# Fitting a nanobody to a bacterial sulfurtransferase

The site on this bacterial rhodanese-related sulfurtransferase poses a mixed chemical problem. Aromatic and aliphatic side chains lie on its strands among arginines and carboxylates, and the adjoining loops are rich in acidic groups. A binder has to cover the nonpolar parts without stranding polar groups that would otherwise face water.

Target sequence: MKNLALRLQALLIELSDGEWEHGAGITIENIDNPGWSIRLALTGTPLSELKVDEVFHDRSDFDWIHARVASRAPDKILEITCGPNNLEEAFTLFFQLLAPHLGVLQDLD

Starting nanobody (VHH): QVQLQESGGGLVQPGGSLRLSCAASGLYFSLHIASWYRQAPGKERELVATTNRTSTKIQYADSVKGRFTISRDNAKNTVSLQMNSLKPEDTAVYYCNLKLISSSDDEQYWGQGTQVTVSS

The two are predicted to dock like this:
């Protein structure tokens, strides 16, 4: 993924409004299966109506990716999880889903 | 809809064996941590065994270590519990549990339970 840090910075700056960044915001963390999780709070942002068809590519025990929009009141969250070596694929999908809706990300393509 | 169906319970003499199975439908099974719990009369439900997606992190209750083996088959959407050297204190209702590996919530599902009775 070219310019990952710049894309994350642009996303943070674009969505921060004095409220969003004090909530769930953006989270990147390991999970114990093992793997990675990328979460983005959508509620209260221009992305609040983002629609994502659920994706699950289960290629092997350590090679997989899952993406969905999850509702956990009061929040909607874009959530991508993946195997331990799928982090670059997960960020590629993450920004592919966001870029049509955020001009600052399109400028980095 | 999500369905978890346990099977393989029954009556067995001390020292005997049983194999429990849990078949899952209506969800992406391989995205879940799979566990077996049990509840004996008058006691709280307790964790018996748990396995992550890859079966690389498996934990057992101390009371069953060396006697019980958890396994999963992600292609067949099943989790199983092989129970050997059964004792009267293993008598309980056994429950299948699937917990989504997502970090966003506590999404989990329970089966209806299957009775295991160990008595002479």

All structures and binding outcomes here came from a prediction model, and none was measured. Numbering runs sequentially along each chain and follows no antibody scheme. Substitutions always refer to the binder, and each mutant was made from and compared with the current lead, initially the starting nanobody.

## Nonpolar contacts on the strands

In the Thr56→Ser + Ile101→Phe mutant, the predicted interaction with the target was roughly preserved. Binder position 56 made no steady contact with either side chain. Ile101, in CDR3, had rested against the target's Ile31, Asn33 and Trp64, whereas phenylalanine kept Ile31 and reached toward Arg39, Glu79 and Thr81. The binder's Ser102 lost its hydrogen bond to Glu79. Gains and losses may have cancelled, and the lead was unchanged.

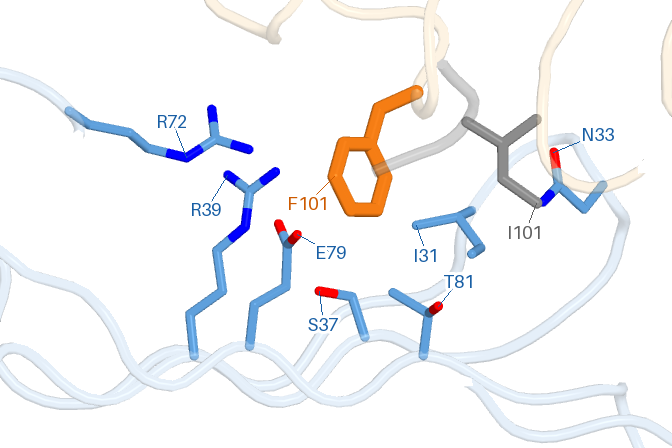
Ile101→Phe near the target's Ile31, Asn33, Arg39, Glu79 and Thr81, with the old side chain gray, the new one orange and target residues blue. Only one of the repeated predictions is pictured each time, with dashes for its possible hydrogen bonds; some don't hold up in repeat predictions, and the text doesn't count them.

The Leu31→Val + Thr54→Ala mutant was predicted to be the stronger binder, and it became the current lead. Val31, in CDR1, retained leucine's packing against the target's Phe56, Trp64 and His66, while Ala54, in CDR2, still touched Phe62 but left Asp61. Both gained backbone hydrogen bonds to the target's Asn33, although the binder's Arg53 lost one. Arg53 also formed a salt bridge with Asp61. Smaller side chains may have let the loops settle closer, but neither substitution was tested alone.

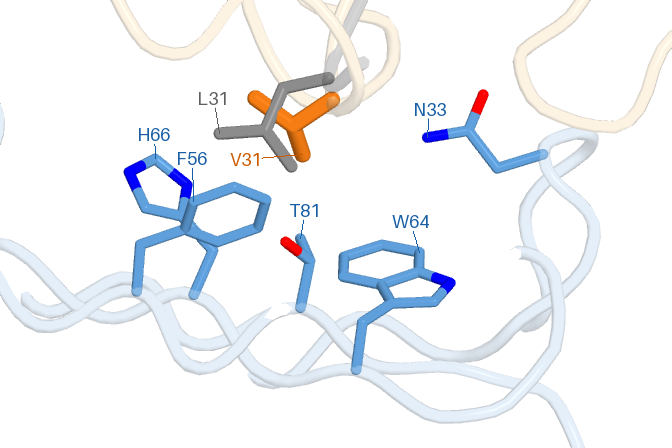
Leu31→Val beside the target's Asn33, Phe56, Trp64 and His66.

## The CDR3 tip

In this binder, Ser103→Met reduced predicted binding and was set aside. Serine had hydrogen-bonded to the target's Arg68, whereas methionine lay against Glu29. A nonpolar side chain against a carboxylate was perhaps poor compensation for the lost bond.

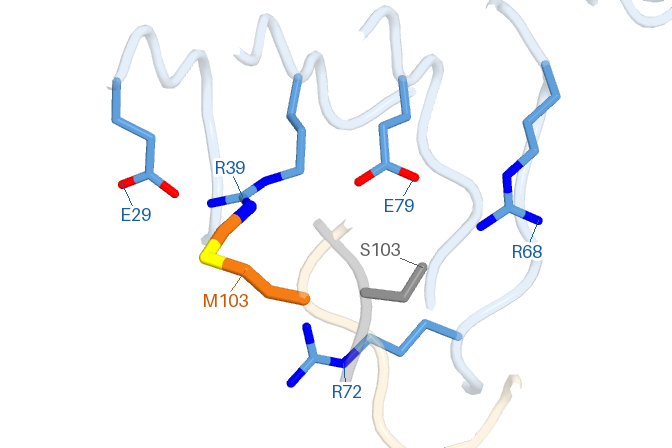
Ser103→Met among the target's Glu29, Arg39, Arg68 and Glu79.

With Ser104→Arg in place, the binder was expected to hold the target more loosely, so serine stayed. It had only grazed the target's Arg72. Arginine formed a salt bridge with Asp75 but also brought positive charge close to the target's Arg39 and Arg72, and the binder's Ser103 lost its bond to Arg68. Repulsion plausibly outweighed the new ion pair.

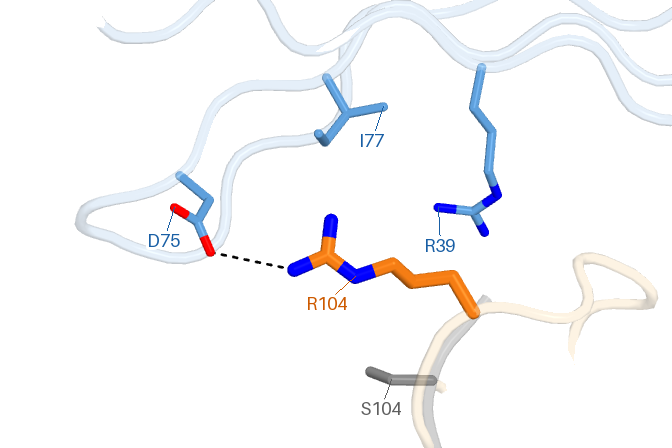
Ser104→Arg near the target's Arg39, Asp75 and Ile77.

## CDR1 and its neighbours

Ile33→Asp left the binder gripping the target more tightly in the prediction, and this mutant became the current lead. Isoleucine had merely brushed the target's Asp32 and Asn33, whereas aspartate hydrogen-bonded to Asn33. A carboxylate is a good acceptor for an amide, which may explain the gain despite the acidic neighbour. Nearby, the binder's Arg53 regained its backbone bond to Asn33 and gave up its salt bridge with Asp61.

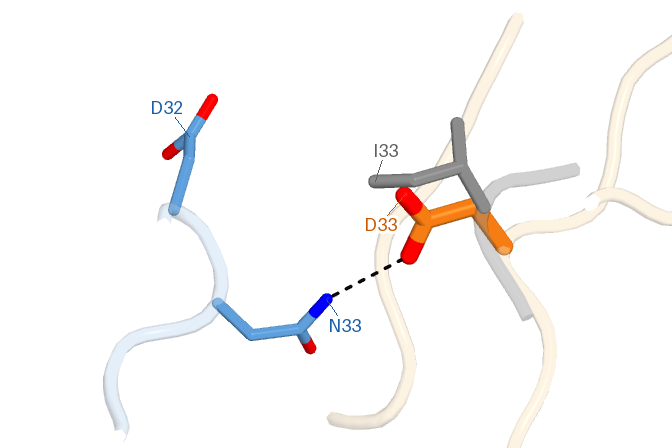
Ile33→Asp facing the target's Asp32 and Asn33.

In the Asp33→Leu mutant, the modelled interaction was greatly weakened, and aspartate was retained. Leucine cannot hydrogen-bond through its side chain and found no steady contact. The binder's Arg53 also lost its backbone bond to the target's Asn33, and Ile101 left Trp64, suggesting that aspartate had helped position the surrounding loops.

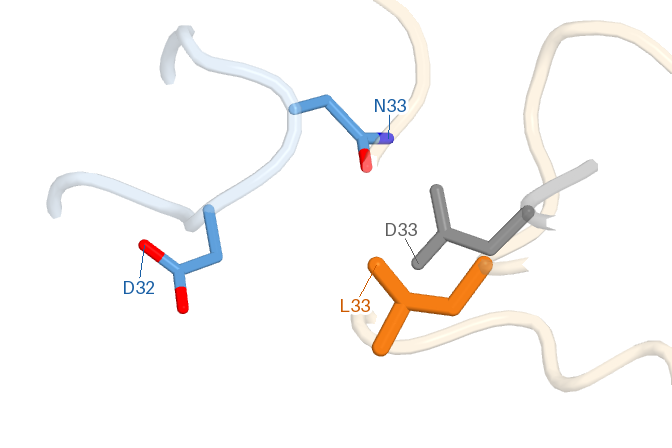
Asp33→Leu facing the target's Asp32 and Asn33.

The Tyr28→Trp + Ser102→Glu mutant was computed to be the weaker binder and was dropped. Tryptophan extended tyrosine's packing on the target's Glu54 and Phe56 to Val55 and His66. In CDR3, glutamate exchanged serine's hydrogen bond to Glu79 for a salt bridge with the target's Arg39, while approaching the like-charged Asp32. The binder's Val31 also lost contact with Trp64. Either substitution could have been responsible.

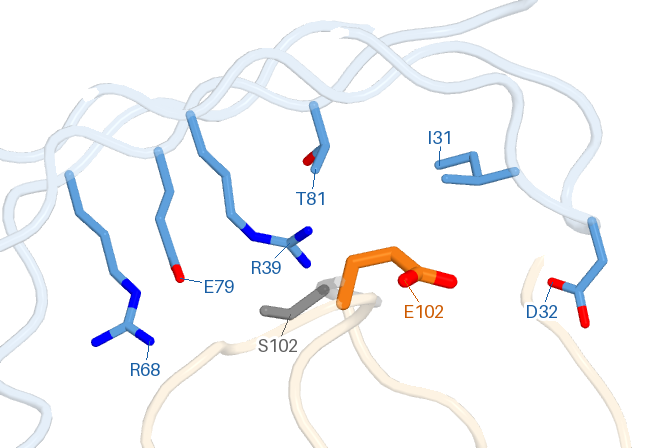
Ser102→Glu among the target's Ile31, Asp32, Arg39 and Glu79.

## CDR2 and the acidic patch

In this binder, Asn52→Met + Arg53→Ser sharply reduced predicted binding, and the lead stood. Asn52 had hydrogen-bonded to the backbone of the target's Asn33. Arg53 had paired with Asp58, bonded to the backbone at Ser60 and Asp61, and leaned on Trp64. The model could not place the mutant reliably, so no new contacts could be read.

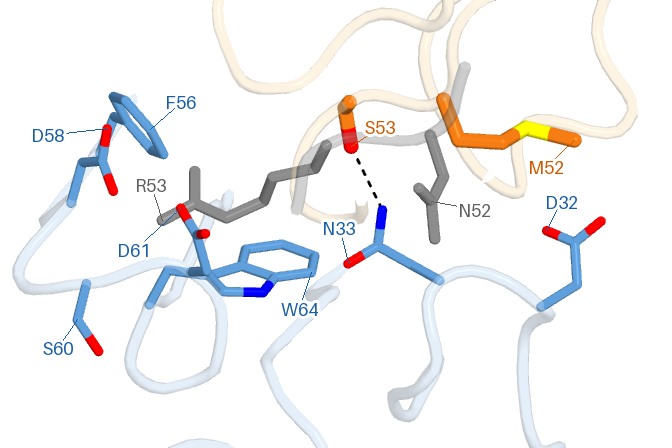
Asn52→Met + Arg53→Ser near the target's Asn33, Asp58, Ser60, Asp61 and Trp64.

With Arg53→Tyr alone, the binder was expected to bind far more loosely, and arginine was kept. Again, no trustworthy binding pose emerged. Tyrosine offers bulk and a hydroxyl, but it lacks the positive charge and spread of hydrogen-bond donors that apparently suited the target's Asp58 and nearby backbone carbonyls.

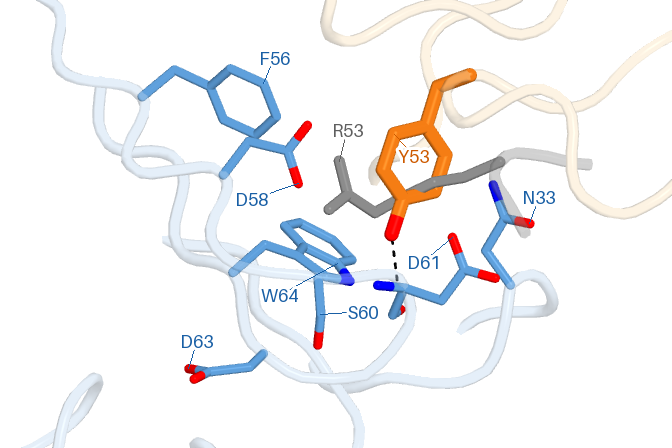
Arg53→Tyr beside the target's Asp58, Ser60, Asp61 and Trp64.

## Around the target's Asn33 and Trp64

Ile101→Thr left the binder with a much weaker predicted hold and was not adopted. Isoleucine had touched the target's Asn33 and Trp64, while threonine reached only Asn33. The binder's Leu100 and Asp105 also slipped off Arg68 and Arg72, respectively. Since phenylalanine had been tolerated in an earlier pair without touching Trp64, nonpolar bulk probably mattered more than that particular contact.

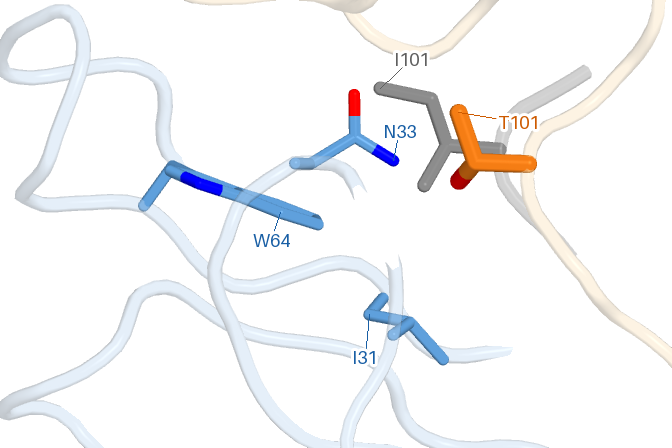
Ile101→Thr near the target's Ile31, Asn33 and Trp64.

In the Asp33→Ser mutant, the computed interaction was much weakened, so the lead was unchanged. Serine lost aspartate's hydrogen bond to the target's Asn33 and made no steady contact in its place. Polarity alone seemed insufficient, and aspartate's reach or charge was probably needed.

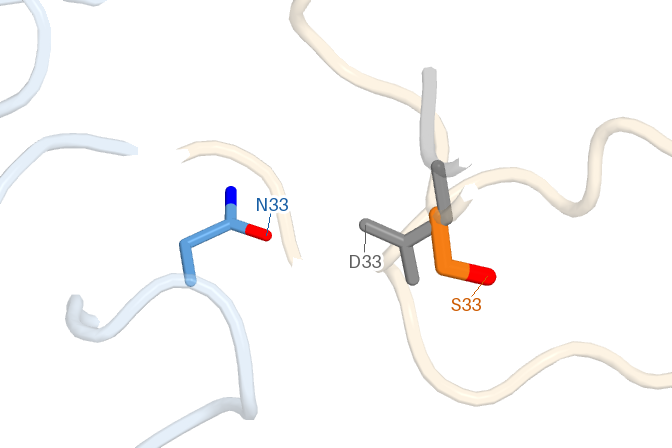
Asp33→Ser opposite the target's Asn33.

The Arg53→Lys + Leu100→Phe mutant was predicted to be the weaker binder and was not carried forward. Lysine kept the salt bridge with the target's Asp58 but lost arginine's hydrogen bonds to the Ser60 and Asp61 backbone. Phenylalanine added the target's His66 and Glu79 to leucine's contact with Arg68, while the binder's Ser104 lost its bond to Glu79. Charge alone may not have replaced arginine's geometry, though the phenylalanine could also have contributed.

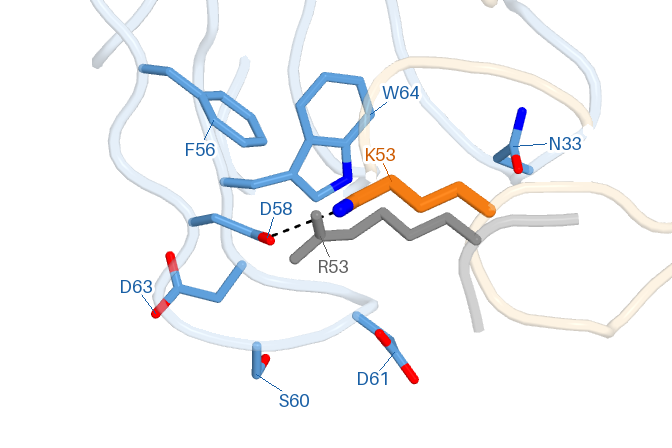
Arg53→Lys beside the target's Asp58, Ser60, Asp61 and Trp64.

## The Arg39–Glu79 face and the Asp32 loop

Tried again, now in the binder carrying Asp33, Ser103→Met boosted predicted binding and gave the new current lead. Here serine had hydrogen-bonded to the target's Glu29, Ser37, Arg39 and Glu79. Methionine kept a backbone bond to Glu79 and packed against Ile31, Ser37 and Arg39, where earlier it had met only Glu29. The two backgrounds differed only at binder position 33, so that substitution may have shifted CDR3 enough for methionine to find nonpolar surface.

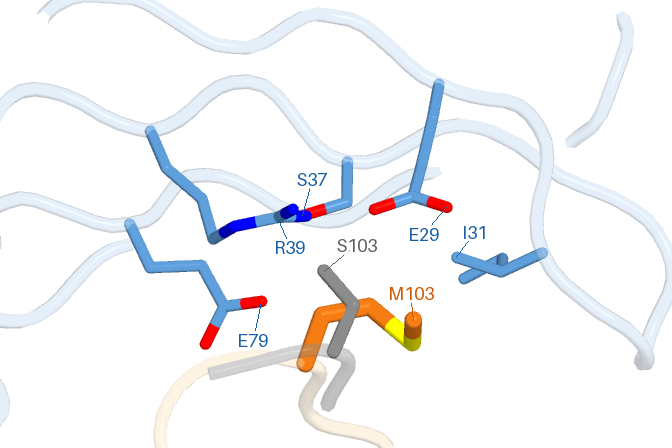
Ser103→Met among the target's Glu29, Ile31, Ser37, Arg39 and Glu79.

With Ser30→Ile + Ser102→Phe, the binder was expected to bind far more loosely, and both serines stayed. Ser30 had hydrogen-bonded to the target's Asp58, and Ser102 to Arg68 and Glu79. The mutant could not be positioned with confidence. Putting bulky nonpolar groups against these charges was a plausible cause, although the two effects could not be separated.

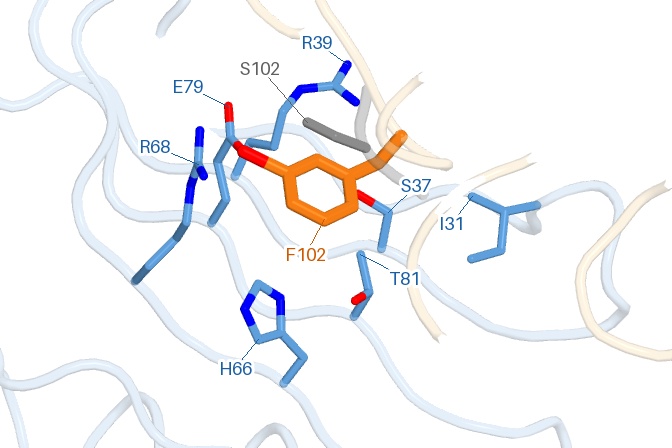
Ser102→Phe near the target's His66, Arg68, Glu79 and Thr81.

Asn52→Arg left the binder holding on far less tightly in the model and was discarded. In this lead, asparagine had only skimmed the target's Asn33. Arginine formed a salt bridge and a hydrogen bond with Asp32, but the binder's Lys57 lost its own salt bridge to that residue. One cation seemed simply to have displaced another, though this hardly explained the size of the drop.

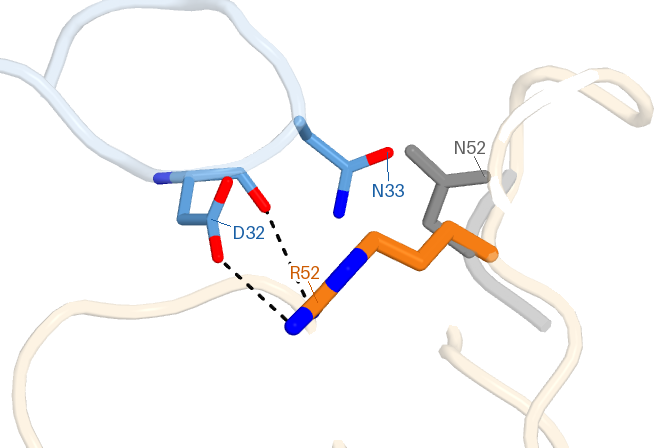
Asn52→Arg beside the target's Asp32 and Asn33.

In the Ser102→His + Asp105→Glu mutant, the predicted interaction was greatly weakened, and the lead was retained. Histidine kept serine's hydrogen bond to the target's Glu79, lost the one to Arg68, and added bonds to His66 and Thr81. Glutamate preserved aspartate's salt bridge with Arg68 and touched Ala70, while the binder's Met103 left Ser37. These largely added contacts did not account for the decline.

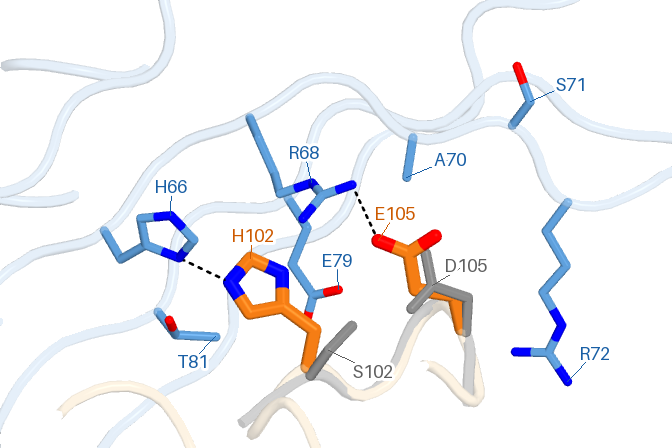
Ser102→His + Asp105→Glu near the target's His66, Arg68, Ala70, Glu79 and Thr81.

## The whole interface

The best design carried Leu31→Val + Ile33→Asp + Thr54→Ala + Ser103→Met. It was predicted to bind far better than the starting nanobody, with a confidently modelled interface.

Final sequence: QVQLQESGGGLVQPGGSLRLSCAASGLYFSVHDASWYRQAPGKERELVATTNRASTKIQYADSVKGRFTISRDNAKNTVSLQMNSLKPEDTAVYYCNLKLISMSDDEQYWGQGTQVTVSS

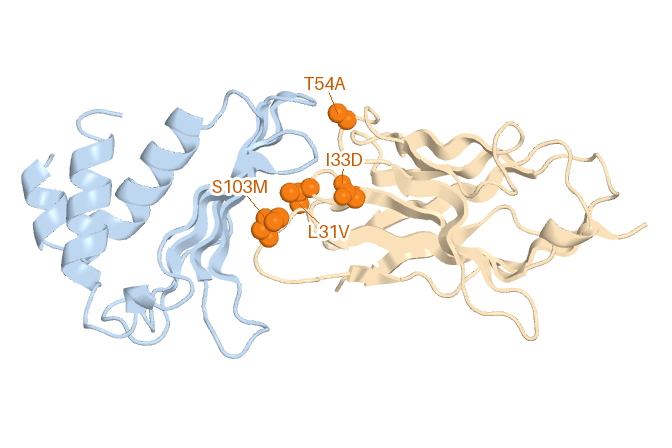
The final complex, with the target pale blue, the binder pale orange and side chains that differ from the start shown as orange spheres.

For this target, the predictions favored two polar anchors on the binder: Arg53, engaging the target's Asp58 and nearby backbone, and Asp33, meeting the target's Asn33. They favored compact Val31 and Ala54, as a pair, against the target's aromatic residues, and a sizeable nonpolar side chain at binder position 101. Methionine at 103 was favored only once Asp33 was present, when it lay over the target's Ile31, Ser37 and Arg39. Around this core, the binder's Ser30 met Asp58, Lys57 met Asp32, Ser102 and Ser104 met Glu79, and Asp105 and Glu107 met Arg68.

The predictions argued against replacing either anchor, putting threonine at binder position 101, or introducing arginine at 52 or 104, where other cations were already close. Every mutant that enlarged Ser102 also fared worse, although each carried a second substitution. An extra salt bridge or wider packing was no guarantee of better predicted binding when it came at the expense of existing polar contacts.